# Mutating a nanobody against an Aspergillus AIG2-like protein

The surface this nanobody covers combines helices bearing aromatic and aliphatic side chains, a hydrophobic patch formed by strands and loops, and a polar loop segment. It belongs to a gamma-glutamylcyclotransferase AIG2-like domain-containing protein from Aspergillus.

Target sequence: MDYKADYPSDFLQARSNSLTDDEVNHLVEKPGCAARFVYGVLMLPTALKYLLDIPQTIPIARRMMHATVYGFKLYQFGPDSTPVMLPSSDPQHRVEGMLILGLDEEQRNRVYEYESGLMQLVDVRAHITQLDSFEGYDIRSVRIIDAGAFIWNEQRVDESMDELLSTDMGSYTWPIDGFLCSQLYRNMLAAQRASSMDLARMSVPDV

Starting nanobody: QVQLQESGGGLVQPGGSLRLSCAASGTSLPFPEAGWYRQAPGKERELVASIFGGDSTLYAESVEGRFTISRDNVKNTLYLQMNSLKPEDTAMYYCRDGFLGSWGQGTQVTVSS

The two are predicted to dock like this:
Amino acid sequence: MDYKADYPSDFLQARSNSLTDDEVNHLVEKPGCAARFVYGVLMLPTALKYLLDIPQTIPIARRMMHATVYGFKLYQFGPDSTPVMLPSSDPQHRVEGMLILGLDEEQRNRVYEYESGLMQLVDVRAHITQLDSFEGYDIRSVRIIDAGAFIWNEQRVDESMDELLSTDMGSYTWPIDGFLCSQLYRNMLAAQRASSMDLARMSVPDV
Amino acid sequence: QVQLQESGGGLVQPGGSLRLSCAASGTSLPFPEAGWYRQAPGKERELVASIFGGDSTLYAESVEGRFTISRDNVKNTLYLQMNSLKPEDTAMYYCRDGFLGSWGQGTQVTVSS
């Protein structure tokens, strides 16, 4: 049995994206739009599109990229739960996830509603790799993007739930493999296929 | 670890209705991502319905139009309304809270004449 799921092509594209400086500027400067850093289920473009009701014609994976935030650690309630993020006193601690650029107000409201008020929206500094040009050569550089992220809000939740979070994950990233094998993910994917011929349209036009 | 408890199962004739409930013992449950699963004898467990924060829902094709997932935030209770029941709906039904990673112990639904 193959324990590695074939990773979805849209997730692999998002994870490997290195946008140019101009492409990043375009998305960051879109009026009425803002960025989110995500580190759980919403790292998957298929799940993001389903949960945020993003039209299939919008290539959301092209506006997603691997990102790192420092000064935070991941925790979970149990081995099968989704992760939460909390500030850490060690500035070298980090969380690796995805940065999503260009979310409009309705999309940001849907992310907020997905979090169900258990989490606190805070500002974070997301570190991404972007593609720059120097003397005719492509180079990669680190860029810092201001984004919103949801962290665990100890003041808003039952103290018994805080005790469930006493054990950190021991990892800087949440492994998506279990969710990719879940019936929930497969049903999200099936719902998108029923509404279009996605395989015939995997290469959507740029901008 | 928080335990979830299903209730509302039973024996019903084809075409009948049942309402399943799922609640946590002794704590408030946030249901930002929750669902109902079922397992018939000799079969794998399958997703029946999910509800997310913002009340988006997802249903298995076999139950769409007949089953409705919902929640009551005051009672912290997840529901599954099952209408137009068929013999193939016979299974043990489980609720799951994906945020906590918790499962219930199940409630039996049997549809037979």

All structures and binding outcomes here are computed, not measured. Numbering runs sequentially along each chain, without an antibody scheme. Each candidate is built on and compared with the current lead, initially the starting nanobody.

## P32T and S56G

What do P32T in CDR1 and S56G in CDR2 do together?

They are predicted to be neutral and are not kept. Thr32 rests against target Leu118 as proline does, and Gly56 gives up only a glancing contact with target Leu51. Binder Leu29 gains contacts with target Phe77, Trp152 and Ser160, without net benefit.

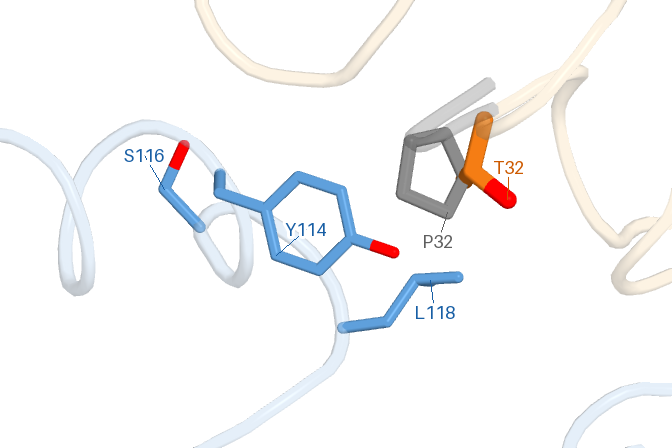
P32T, with the old side chain gray, the new one orange, and target Tyr114, Ser116 and Leu118 blue. Throughout, dashed lines are the polar contacts of just the one model drawn; the text counts only contacts that most of the models share.

## E33Q

What happens when E33Q removes a charge from CDR1?

The candidate is predicted to bind worse. Glu33 only grazes target Thr82 and Tyr114, and the mutant cannot be placed reliably, so the contacts do not explain the loss.

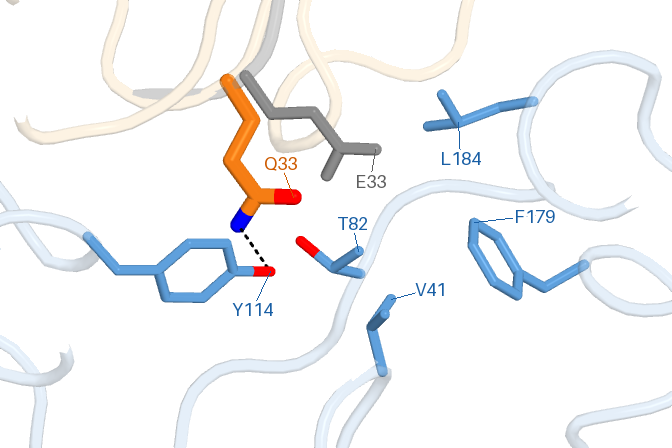
E33Q near target Thr82, Tyr114 and Leu184.

## G101L

How does G101L in CDR3 fare?

It is predicted to be strongly deleterious. Gly101 lightly brushes target Asp80 and Ser81, and with leucine no dependable complex emerges. A bulky hydrophobic group probably suits this polar loop poorly.

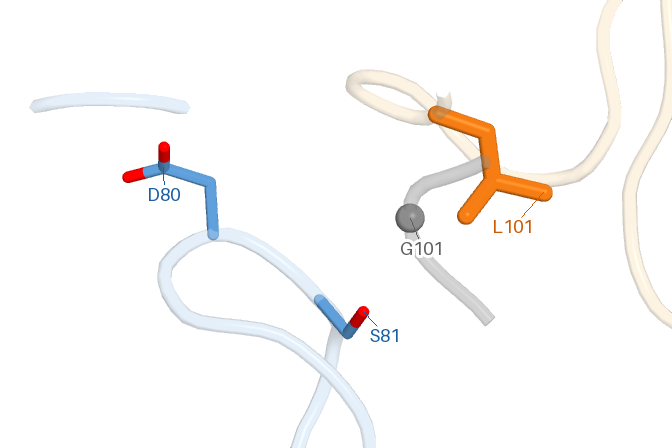
G101L beside target Asp80 and Ser81.

## P32Y

What does P32Y do in CDR1?

This candidate is predicted to bind worse. Pro32 lies against target Leu118, while the mutant's placement is uncertain. Since threonine is tolerated alongside S56G, tyrosine may be too large.

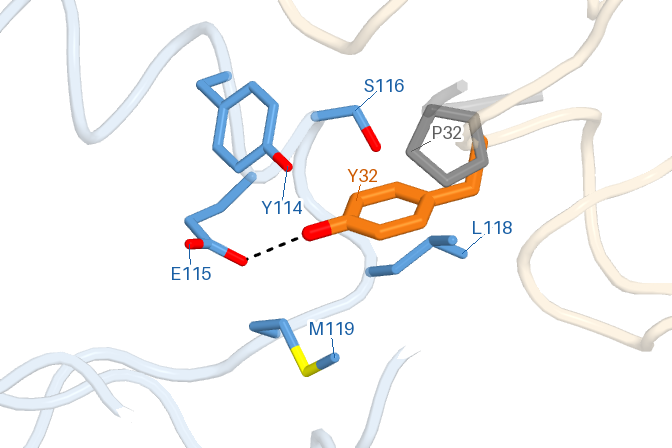
P32Y near target Tyr114, Glu115 and Leu118.

## F52Q

What follows when F52Q trades a CDR2 ring for an amide?

The nanobody is predicted to bind far worse. Phe52 nestles among target Leu51, Leu184 and Met188. The mutant has no trustworthy pose, but polar glutamine plausibly cannot fill this hydrophobic site.

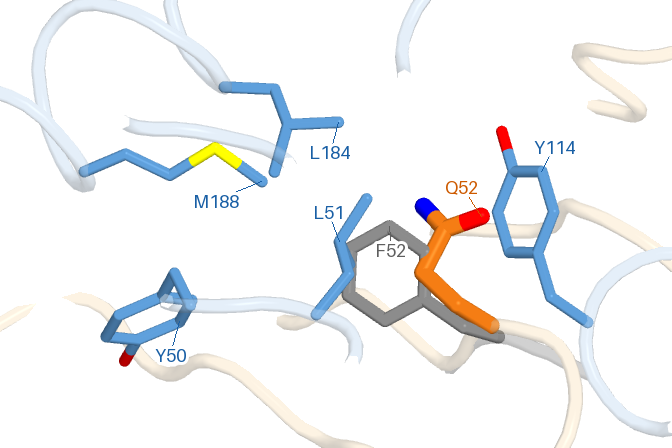
F52Q among target Leu51, Leu184 and Met188.

## P32D and F52Y

How do P32D and F52Y perform together?

The pair is predicted to be strongly deleterious, leaving the binding mode unresolved. Aspartate would put charge beside target Leu118, and tyrosine a hydroxyl near target Leu51, Leu184 and Met188. Either could be costly to bury.

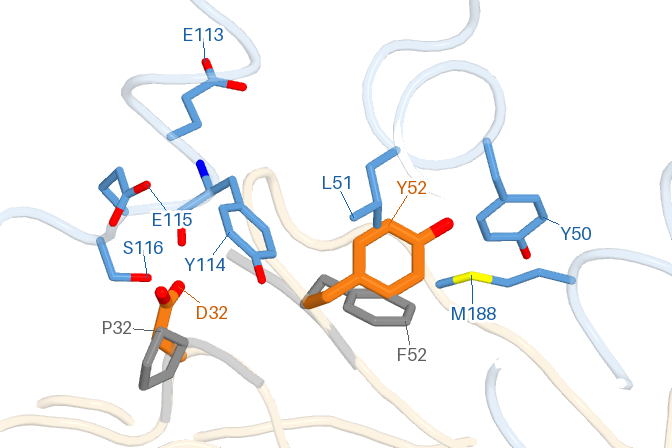
F52Y and P32D laid onto the earlier design's pose, near target Leu51, Tyr114 and Met188.

## T57E and F99H

What comes of T57E in CDR2 with F99H in CDR3?

The candidate is predicted to bind worse, and its position is uncertain. Thr57 hydrogen-bonds to target Tyr50 through its backbone, which glutamate could also do. Phe99 contacts target Phe77, Val84, Leu118 and Trp152, where histidine may be too polar, though neither mutation is isolated.

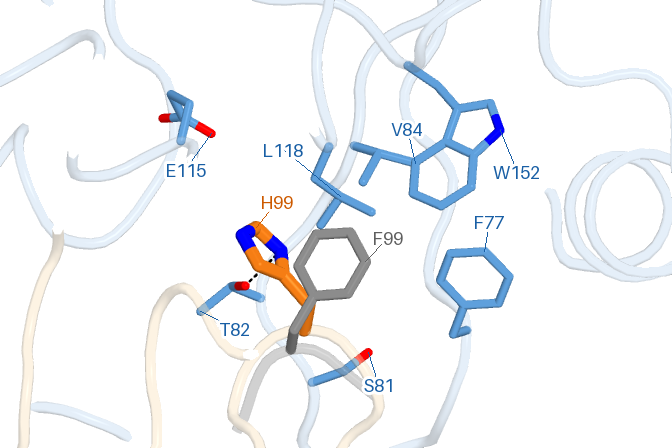
F99H near target Phe77, Val84, Leu118 and Trp152.

## L29I

What does moving a methyl branch with L29I do in CDR1?

It is predicted to be strongly beneficial, and this candidate becomes the current lead. Leu29 has no consistent contact, whereas Ile29 meets target Phe77, Leu118, Trp152 and Ser160. Binder Gly98 also gains a backbone hydrogen bond with target Thr82. Leucine makes similar contacts in the neutral P32T and S56G candidate, so isoleucine may additionally steady the loop through its branching near the backbone.

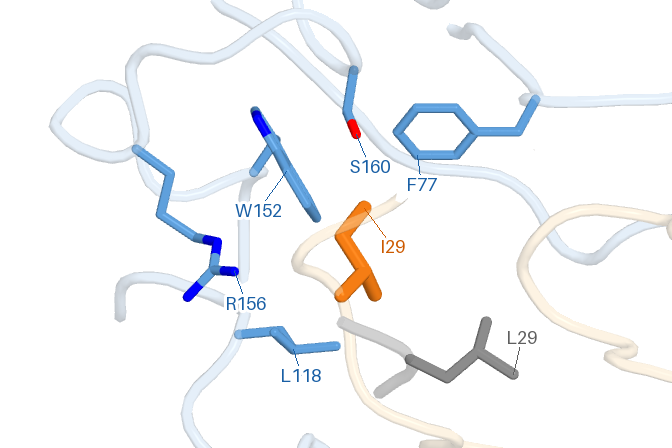
L29I near target Phe77, Leu118, Trp152 and Ser160.

## S28D and P30I

What about S28D and P30I, on either side of Ile29?

Together they are predicted to be strongly deleterious, with no reliable pose. In the current lead, Ser28 hydrogen-bonds to target Asp158 and Pro30 leans on target Leu118. Repulsion between aspartates or loss of proline's rigidity could be responsible.

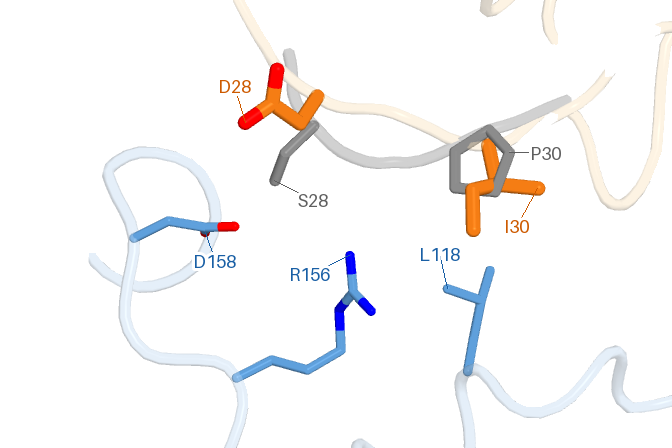
S28D and P30I laid onto the earlier design's pose, near target Leu118, Arg156 and Asp158.

## F99N and L100W

How does CDR3 respond to F99N with L100W?

The candidate is predicted to bind far worse and cannot be placed with confidence. Asn99 removes the ring from the target's hydrophobic patch, while Trp100 enlarges a side chain already touching target Phe77. Lost packing and crowding are both plausible.

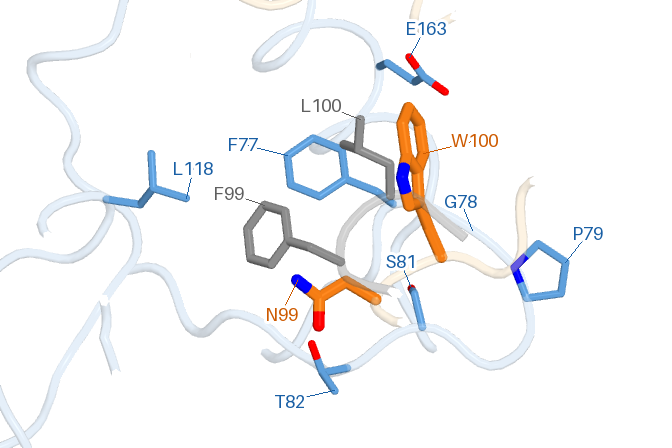
F99N and L100W laid onto the earlier design's pose, near target Phe77, Pro79 and Leu118.

## G101S

What does G101S do in CDR3?

It is predicted to be beneficial and joins L29I in the current lead. Where glycine skims target Pro79 and Ser81, serine contacts target Gly78 and hydrogen-bonds to target Asp80. Binder Arg96 gains a salt bridge to that aspartate, and the backbones of binder Gly98 and Phe99 bond to target Ser81, while the Gly98 bond to target Thr82 disappears. A small hydroxyl-bearing side chain seems to suit this polar loop where leucine does not.

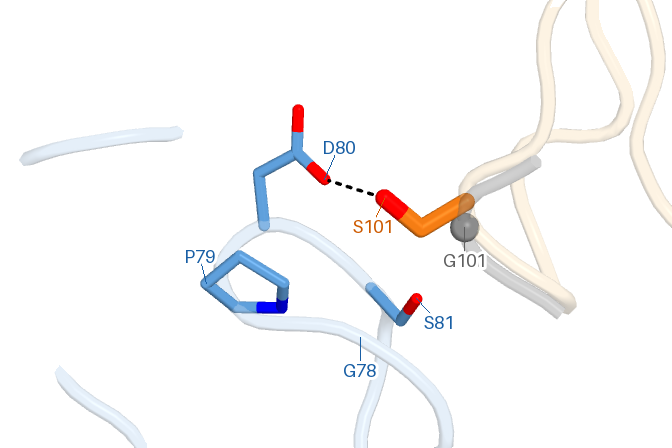
G101S beside target Gly78, Pro79, Asp80 and Ser81.

## E33Q and G98D

What happens when E33Q accompanies G98D in CDR3?

The candidate is predicted to bind better, and both mutations enter the current lead. Glu33 by now hydrogen-bonds to target Thr82 and Tyr114, whereas Gln33 only brushes them and target Leu184. Asp98 retains the backbone bond to target Ser81, and binder Phe99 regains contact with target Leu118. These contacts do not clearly explain the gain.

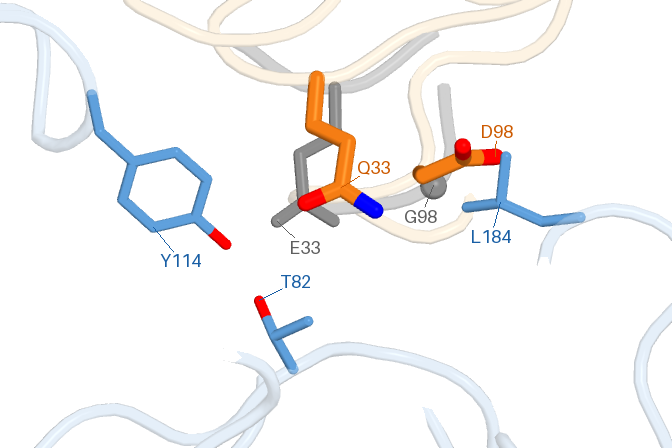
E33Q and G98D with target Thr82, Tyr114 and Leu184.

## I29L and Q33E

What results from the reversions I29L and Q33E?

They are predicted to be strongly deleterious. Leu29 keeps target Trp152 but loses target Leu118, and a hydrogen bond from Glu33 to target Tyr114 does not rescue the candidate.

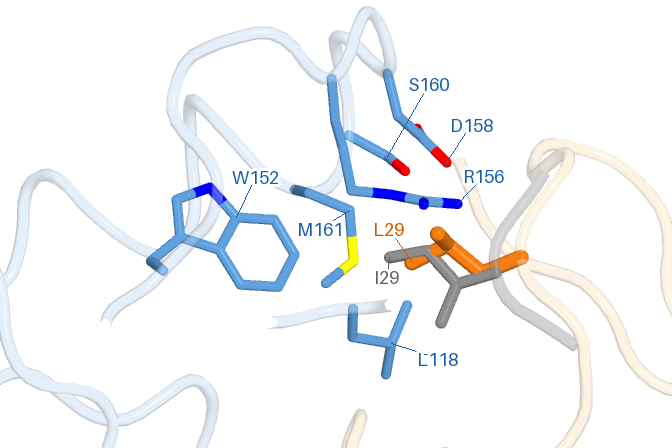
I29L near target Leu118, Trp152 and Ser160.

## Q33E

How does Q33E fare alone?

This candidate is predicted to bind worse, although Glu33 hydrogen-bonds to target Thr82 and Tyr114 and binder Ile29 gains target Phe77. The preference at position 33 has reversed since the starting design, perhaps because glutamate's charge is unwelcome alongside binder Asp98. The loss is smaller than with I29L added, supporting a separate contribution from isoleucine.

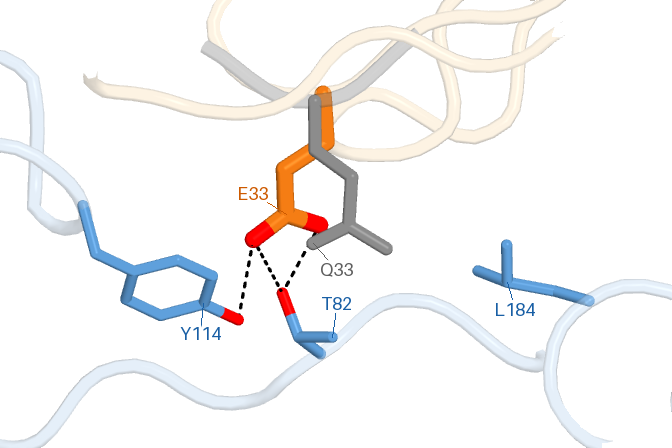
Q33E near target Thr82, Tyr114 and Leu184.

## G54K and F99T

What do G54K in CDR2 and F99T in CDR3 bring?

The nanobody is predicted to bind far worse. Lys54 loses glycine's backbone hydrogen bond with target Glu113. Thr99 bonds to target Thr82 but surrenders the ring's hydrophobic contacts, and binder Arg45 loses its bond to target Gln183. New contacts from binder Pro30 and Gln33 do not compensate. Either mutation may be responsible.

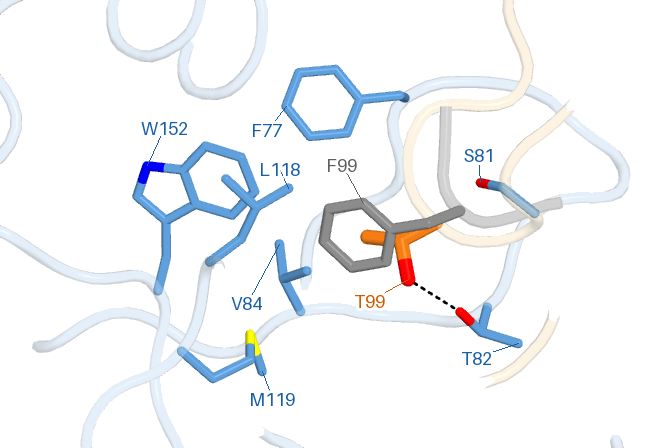
F99T near target Phe77, Thr82, Val84 and Trp152.

## S56L and D98L

What is the effect of S56L with D98L?

The pair is predicted to be deleterious. Leu56 presses against target Tyr50 and Leu51, but binder Phe52 loses target Leu51 and binder Leu58 loses target Asn187, suggesting displaced packing. Leu98 keeps the backbone bond to target Ser81, though its lost charge may also matter.

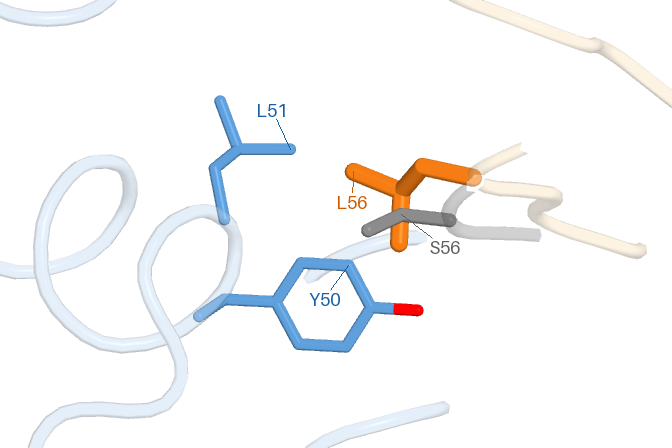
S56L beside target Tyr50 and Leu51.

## What this target wants

The best design carries L29I, E33Q, G98D and G101S. It is predicted to bind far better than the starting nanobody, with a confidently modelled interface.

Final nanobody: QVQLQESGGGLVQPGGSLRLSCAASGTSIPFPQAGWYRQAPGKERELVASIFGGDSTLYAESVEGRFTISRDNVKNTLYLQMNSLKPEDTAMYYCRDDFLSSWGQGTQVTVSS

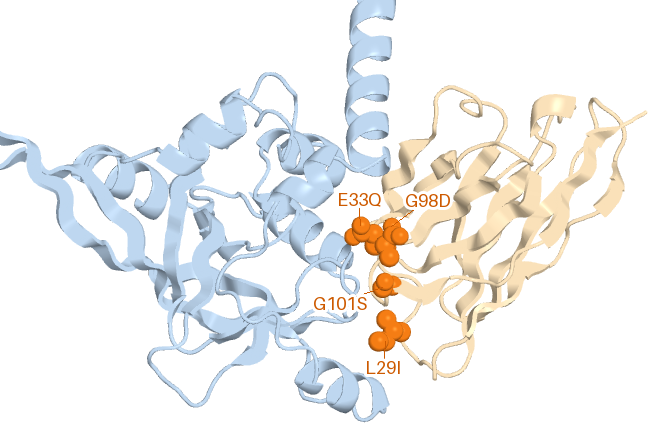
The final complex, with the target pale blue, the binder pale orange and side chains that differ from the start as orange spheres.

The predictions favor hydrophobic side chains over two regions. Binder Ile29 and Phe99 cover the patch around target Leu118 and Trp152, supported by compact Pro32 and by Leu100. Binder Leu47, Phe52 and Leu58 cover the target's helices.

Around these, they favor small residues that hydrogen-bond: Ser101 to target Asp80, Ser28 to target Arg156 and Asp158, and Gly54 to the backbone of target Glu113. Binder position 33 depends on context, with glutamine preferred in the design carrying Asp98.

They disfavor glutamine at binder position 52 and bulk at 32 or 101. Every candidate with a polar replacement for Phe99 also fares worse, although each carries a second mutation.